Biochemist: The target is an FHA domain-containing protein from Salipaludibacillus, possibly just one domain of it. Its sequence is: MGLDMYLIKKDLVEPDQISNEHVVLYWRKANQIHHWFVTNIQEGVDECGMFEVTFQDLTKLYHCCRSVLRQNERAPYLLPTKEGFFFGSTEYDQYFFYEIKRTKVELRNLLATFDFNKEKLYYTSWW

The starting binder is an antibody Fv: VH: EVQLVESGGGLVQPGGSLRLSCAASGFTFSSSFMSWVRQAPGKGLEWVATINLDDGEKYYLDSVKGRFTISRDSSKNTLYLQMNSLRAEDTAVYYCAPNGIKGFDYWGQGTLVTVSS VL: DIQMTQSPSSLSASVGDRVTITCKASQNVDAELAWYQQKPGKAPKTLIYLASYLETGVPSRFSGSGSGTDFTLTISSLQPEDFATYFCLQFEDYPLTFGQGTKVEIK

Numbering runs sequentially along each chain. What is the site like?

Structural biologist: It is mostly helical and rich in positive charge. One stretch of the target presents R66, R70 and R74, another K101, K104 and R108, while Y62, H63 and L111 offer packing surfaces. All the structures and binding effects here are predicted, not measured.

Biochemist: What happens with VH I101A in CDR-H3 and VL L50F in CDR-L2?

Structural biologist: Computed binding is essentially unchanged, so the start remains our working design. VH I101 lies against target F55, Y62, R108 and L111, whereas alanine reaches only Y62. The VL phenylalanine keeps target R108 and adds A112, while VL E92 loses a backbone hydrogen bond to target R70. The losses and gain may offset each other.

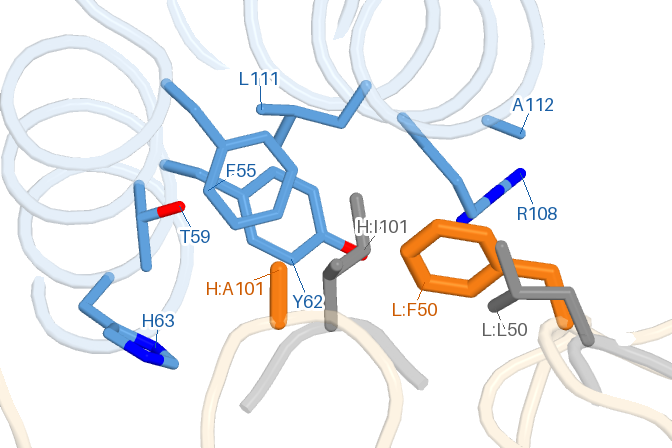
VH I101A and VL L50F near target Y62, R108 and A112, with old side chains gray, new ones orange and target residues blue. These views use one predicted model apiece and draw its polar contacts as dashes; the text goes by what most predictions agree on, which may be fewer bonds.

Biochemist: And VH F33P in CDR-H1 with VL Y94L in CDR-L3?

Structural biologist: This variant is expected to be a stronger binder and becomes the working design. Proline rests against target H63 as phenylalanine does, and leucine settles against target R70, which tyrosine only grazes. The antibody shifts, bringing VH N52, D55 and Y59 to target S67, R74 and Q71 respectively, while VL D30 loses target K104 and VL Y53 loses A112. The new polar contacts may explain the gain, but neither replacement can be credited alone.

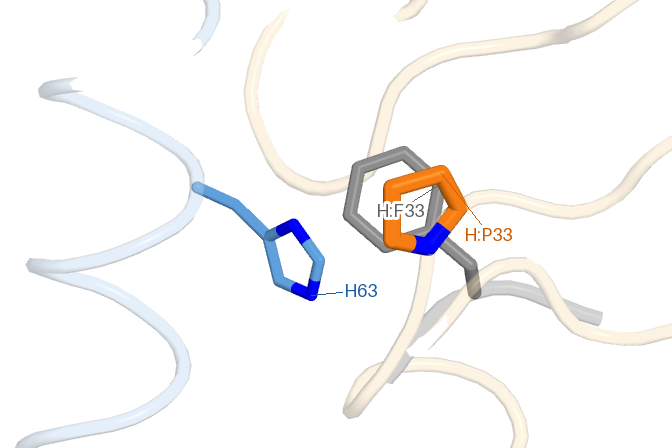
VH F33P beside target H63.

Biochemist: What about VL D30N/E32K, in CDR-L1?

Structural biologist: Computed binding goes down sharply, and no reliable bound arrangement emerges. In the working design, both acids form salt bridges with target R108, and VL E32 also engages target K104 and Y62. Removing both negative charges and adding a positive one probably creates repulsion.

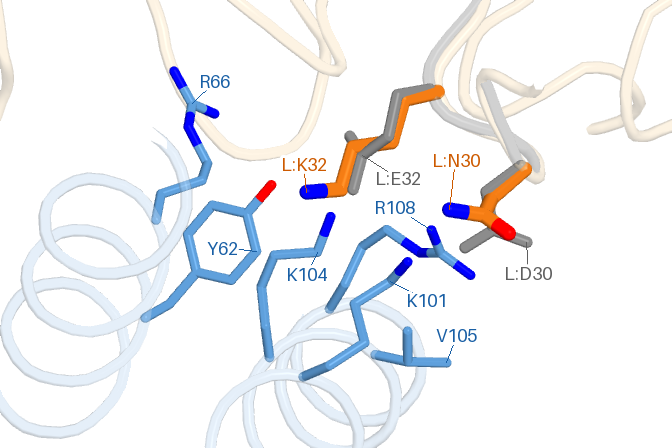
VL D30N/E32K overlaid on the earlier pose, near target Y62, K104 and R108.

Biochemist: How does VH N52D in CDR-H2 fare with VL D93L in CDR-L3?

Structural biologist: Computed binding goes up, and both replacements are kept. The VH aspartate preserves asparagine's hydrogen bond to target S67 and adds a salt bridge to R74, plausibly helping by supplying charge in a similar shape. VL position 93 only brushes the target with either side chain. VH N99 also gains a backbone hydrogen bond to target R66.

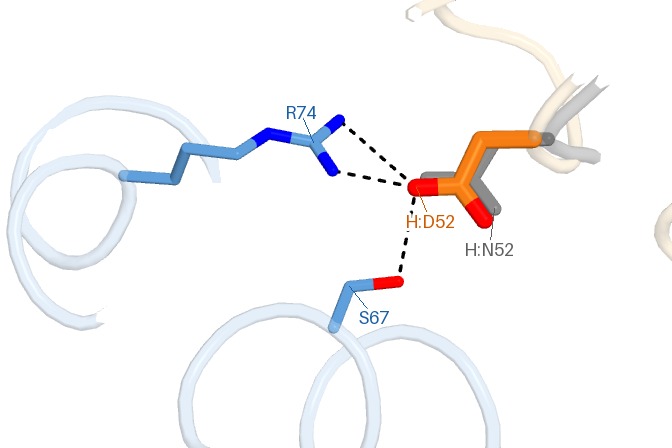
VH N52D with target S67 and R74.

Biochemist: What do VH Y59P in CDR-H2 and VL Y49R in the framework do?

Structural biologist: The variant is expected to be a much weaker binder and cannot be placed with confidence. VH Y59 hydrogen-bonds to target Q71 and R74, which proline's side chain cannot do. VL Y49 merely skims target A112, but arginine there adds positive charge near a basic site. Either could hurt.

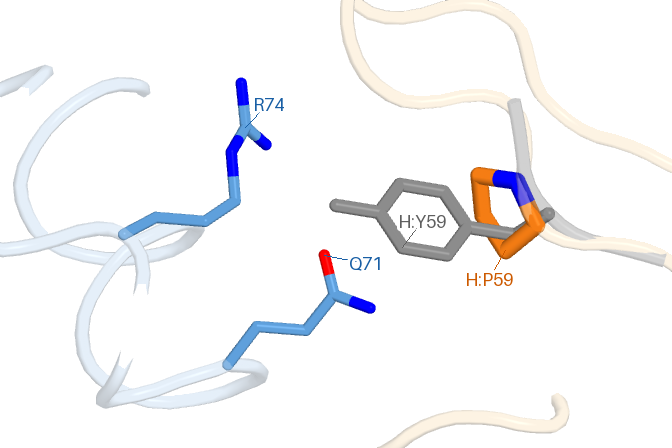
VH Y59P with target Q71 and R74.

Biochemist: And VH G100P in CDR-H3 alongside VL L50F?

Structural biologist: Computed binding goes down steeply, though the contacts don't show why. Proline keeps glycine's backbone hydrogen bond to target R66, and phenylalanine again adds target A112 to R108. Since the earlier variant containing VL L50F holds level, I suspect proline strains the loop.

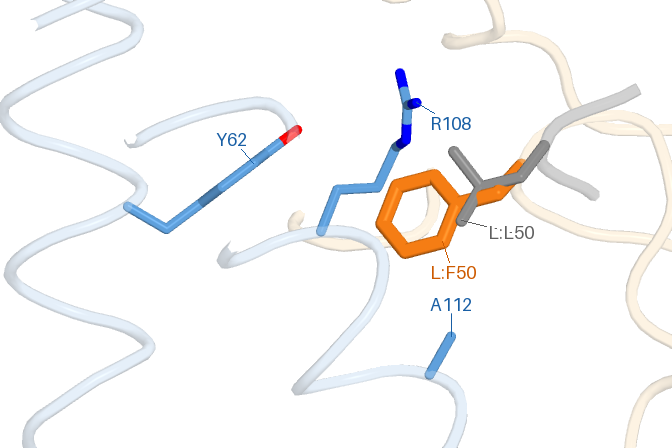
VL L50F near target Y62, R108 and A112.

Biochemist: What about VH N99W and VL F91Q, one in each CDR3?

Structural biologist: A far weaker binder is expected, with no dependable pose. In the working design, VH N99 hydrogen-bonds to target R66 and R70, and VL F91 makes a backbone hydrogen bond to R70. Tryptophan may crowd this polar spot, and losing the VL ring may unsettle its loop.

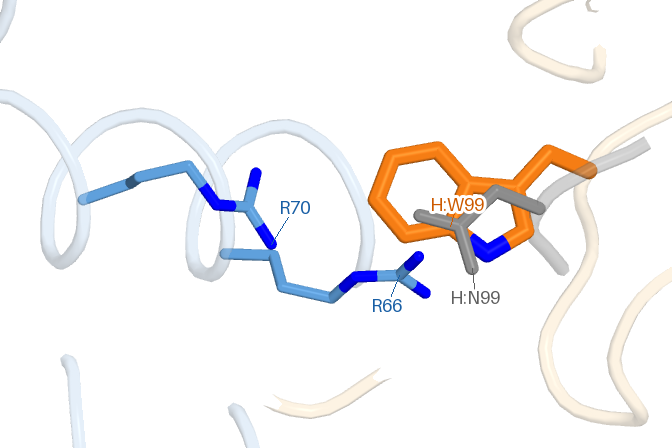
VH N99W with target R66 and R70.

Biochemist: How does VL D30Y/E32L come out?

Structural biologist: Computed binding goes down a long way, and the antibody's position becomes uncertain. Neither tyrosine nor leucine can reproduce the acids' salt bridges to target K104 and R108, suggesting that hydrophobic bulk is a poor substitute for charge here.

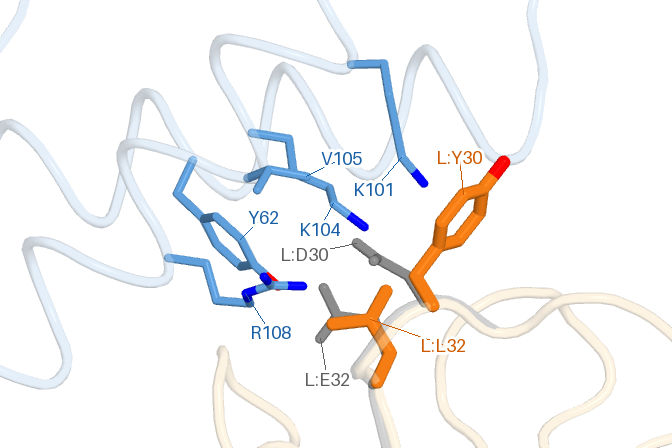
VL D30Y/E32L overlaid on the earlier pose, near target K101, K104 and R108.

Biochemist: And VL A31Y/E32Y, in the same loop?

Structural biologist: It is expected to be a much weaker binder, without a trustworthy pose. VL A31 only grazes target R108, so the likelier cost is losing VL E32's salt bridges, although two rings might also crowd the loop.

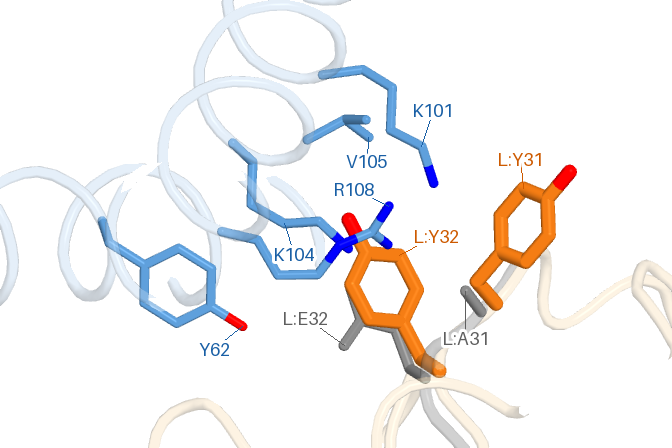
VL A31Y/E32Y overlaid on the earlier pose, near target Y62, K104 and R108.

Biochemist: What follows from VH P33I with VL L94Y?

Structural biologist: Computed binding goes down markedly, and no clear placement remains. The variant replaces the proline against target H63 and the leucine against target R70. The shifted pose may depend on those compact residues, though their roles can't be separated.

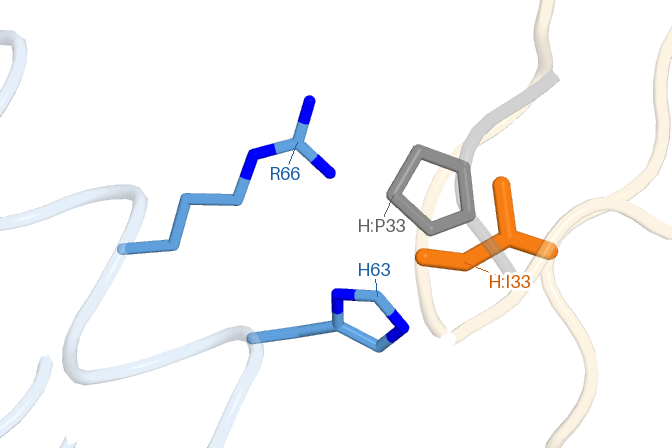
VH P33I near target H63 and R66.

Biochemist: What about VL E32S/L50I?

Structural biologist: This is expected to be a far weaker binder. Isoleucine lies against target R108 just as leucine does, but serine offers only a hydrogen bond to R108 in place of glutamate's salt bridges to K104 and R108. VH Y59 also loses its bond to target R74. Polarity without charge seems insufficient at VL position 32.

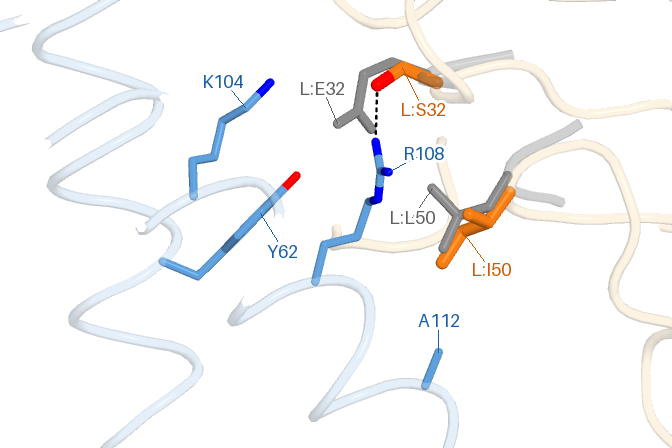
VL E32S/L50I with target K104, R108 and A112.

Biochemist: And VH D54F/I101Q, in CDR-H2 and CDR-H3?

Structural biologist: Computed binding goes down. Phenylalanine reaches target C64 and L78, where aspartate has no consistent contact, but glutamine keeps only target Y62 and gives up L111. VH E57 gains a salt bridge to target R74, while VH D52 loses its own and VH Y59 loses its hydrogen bonds. The new contacts apparently fail to cover those losses.

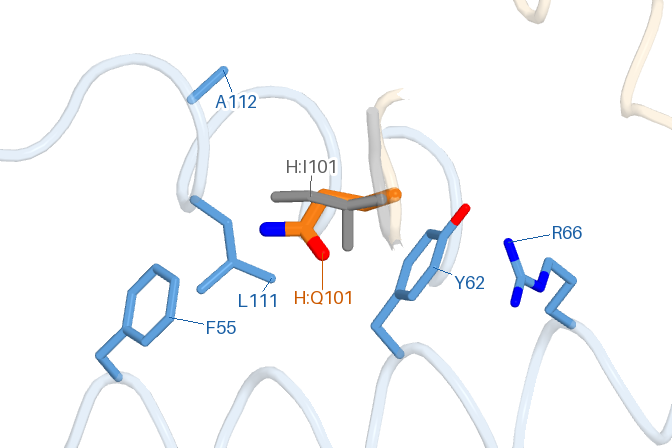
VH I101Q near target F55, Y62 and L111.

Biochemist: How does VL D30N/Y49T fare?

Structural biologist: A weaker binder is expected. Asparagine forfeits the salt bridge to target R108 and just brushes K101, while threonine loses tyrosine's light touch on target A112. VL E92's salt bridge to target K101 disappears too, so reduced charge pairing is a plausible cause.

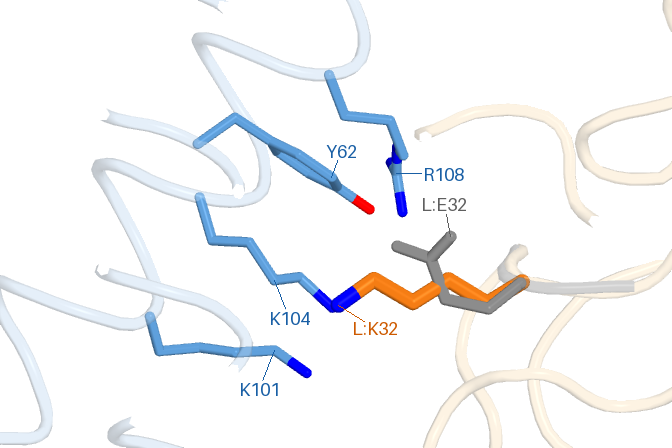
VL E32K overlaid on the earlier pose, near target Y62, K104 and R108.

Biochemist: And VH S32L in CDR-H1 with VL E32K, which comes just before that variant, on the same working design?

Structural biologist: Computed binding goes down heavily, with no reliable pose. VH S32 hardly meets target H63, whereas VL E32 pairs with target K104 and R108. Lysine probably repels both.

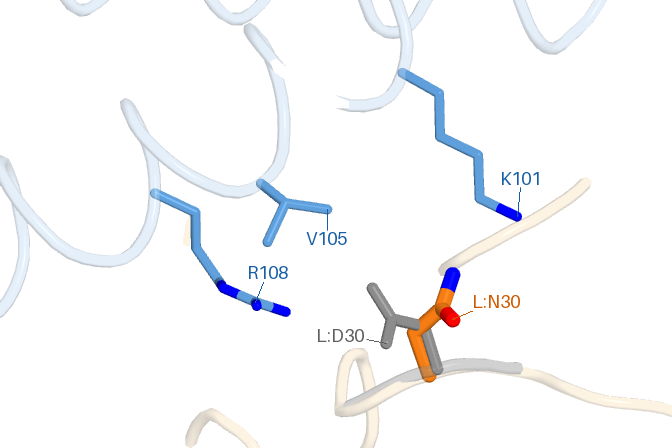
VL D30N near target K101, V105 and R108.

Biochemist: What do VH S31D/N99D do, in CDR-H1 and CDR-H3?

Structural biologist: Computed binding goes up, making this the working design. VH position 31 moves from glancing contact with target T59 and H63 to resting against Q56. VH D99 keeps the backbone hydrogen bond to target R66 and trades asparagine's side-chain bonds to R66 and R70 for a salt bridge with R66. That pairing may drive the gain, though it isn't tested alone.

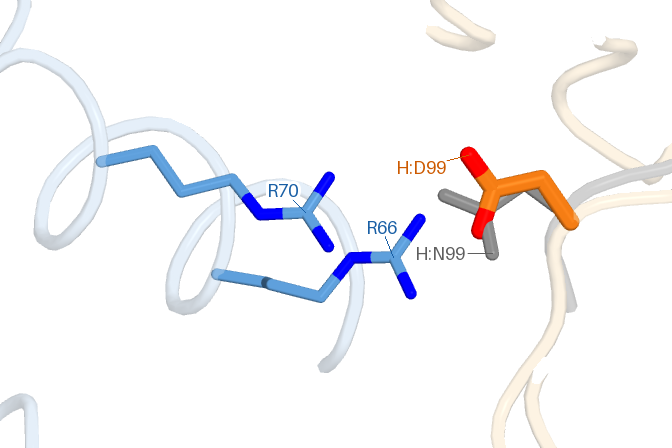
VH N99D with target R66 and R70.

Biochemist: And VH D31N with VL E32P?

Structural biologist: That variant is expected to be a much weaker binder, and its placement is uncertain. Asparagine neutralizes the residue against target Q56, while proline removes the salt bridges to target K104 and R108 and may distort CDR-L1.

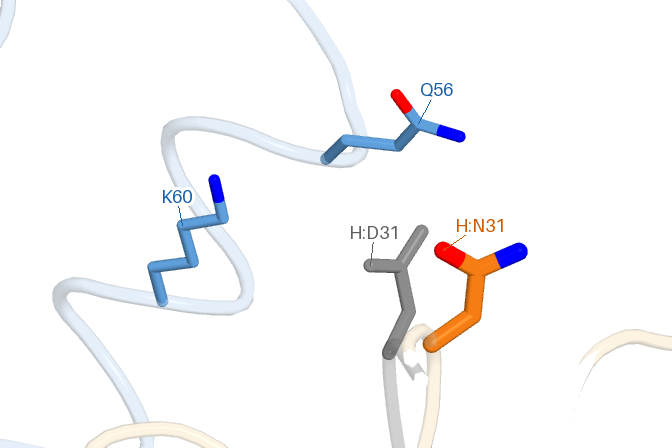
VH D31N overlaid on the earlier pose, near target Q56 and K60.

Biochemist: Which design is best overall?

Structural biologist: The one carrying VH S31D/F33P/N52D/N99D and VL D93L/Y94L. It is expected to be a much stronger binder than the start, with moderate confidence in its modelled interface. Its sequence is: VH: EVQLVESGGGLVQPGGSLRLSCAASGFTFSDSPMSWVRQAPGKGLEWVATIDLDDGEKYYLDSVKGRFTISRDSSKNTLYLQMNSLRAEDTAVYYCAPDGIKGFDYWGQGTLVTVSS VL: DIQMTQSPSSLSASVGDRVTITCKASQNVDAELAWYQQKPGKAPKTLIYLASYLETGVPSRFSGSGSGTDFTLTISSLQPEDFATYFCLQFELLPLTFGQGTKVEIK

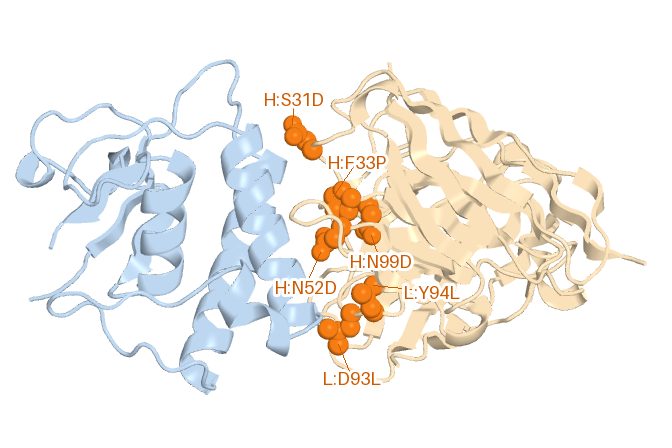
The final complex, with the target pale blue, the binder pale orange and side chains that differ from the start as orange spheres.

Biochemist: So what does this target want from a binder?

Structural biologist: The predictions favor acids facing its basic residues: VH D52 and D55 at target R74, VH D99 at target R66, and VL D30, E32 and E92 at the target's K101, K104 and R108 patch. Every variant replacing VL E32 has far lower computed binding, though each carries another replacement too.

Around those charges, they favor compact nonpolar side chains: VH P33 on target H63, VH I101 on target Y62 and L111, VL L50 on target R108, and VL L93 and L94 on target R70. VH Y59 adds hydrogen bonds to target Q71 and R74. With the same caution about paired replacements, they argue against neutralizing or reversing the CDR-L1 acids, adding bulk at VH position 99, or placing proline at VH position 59 or 100.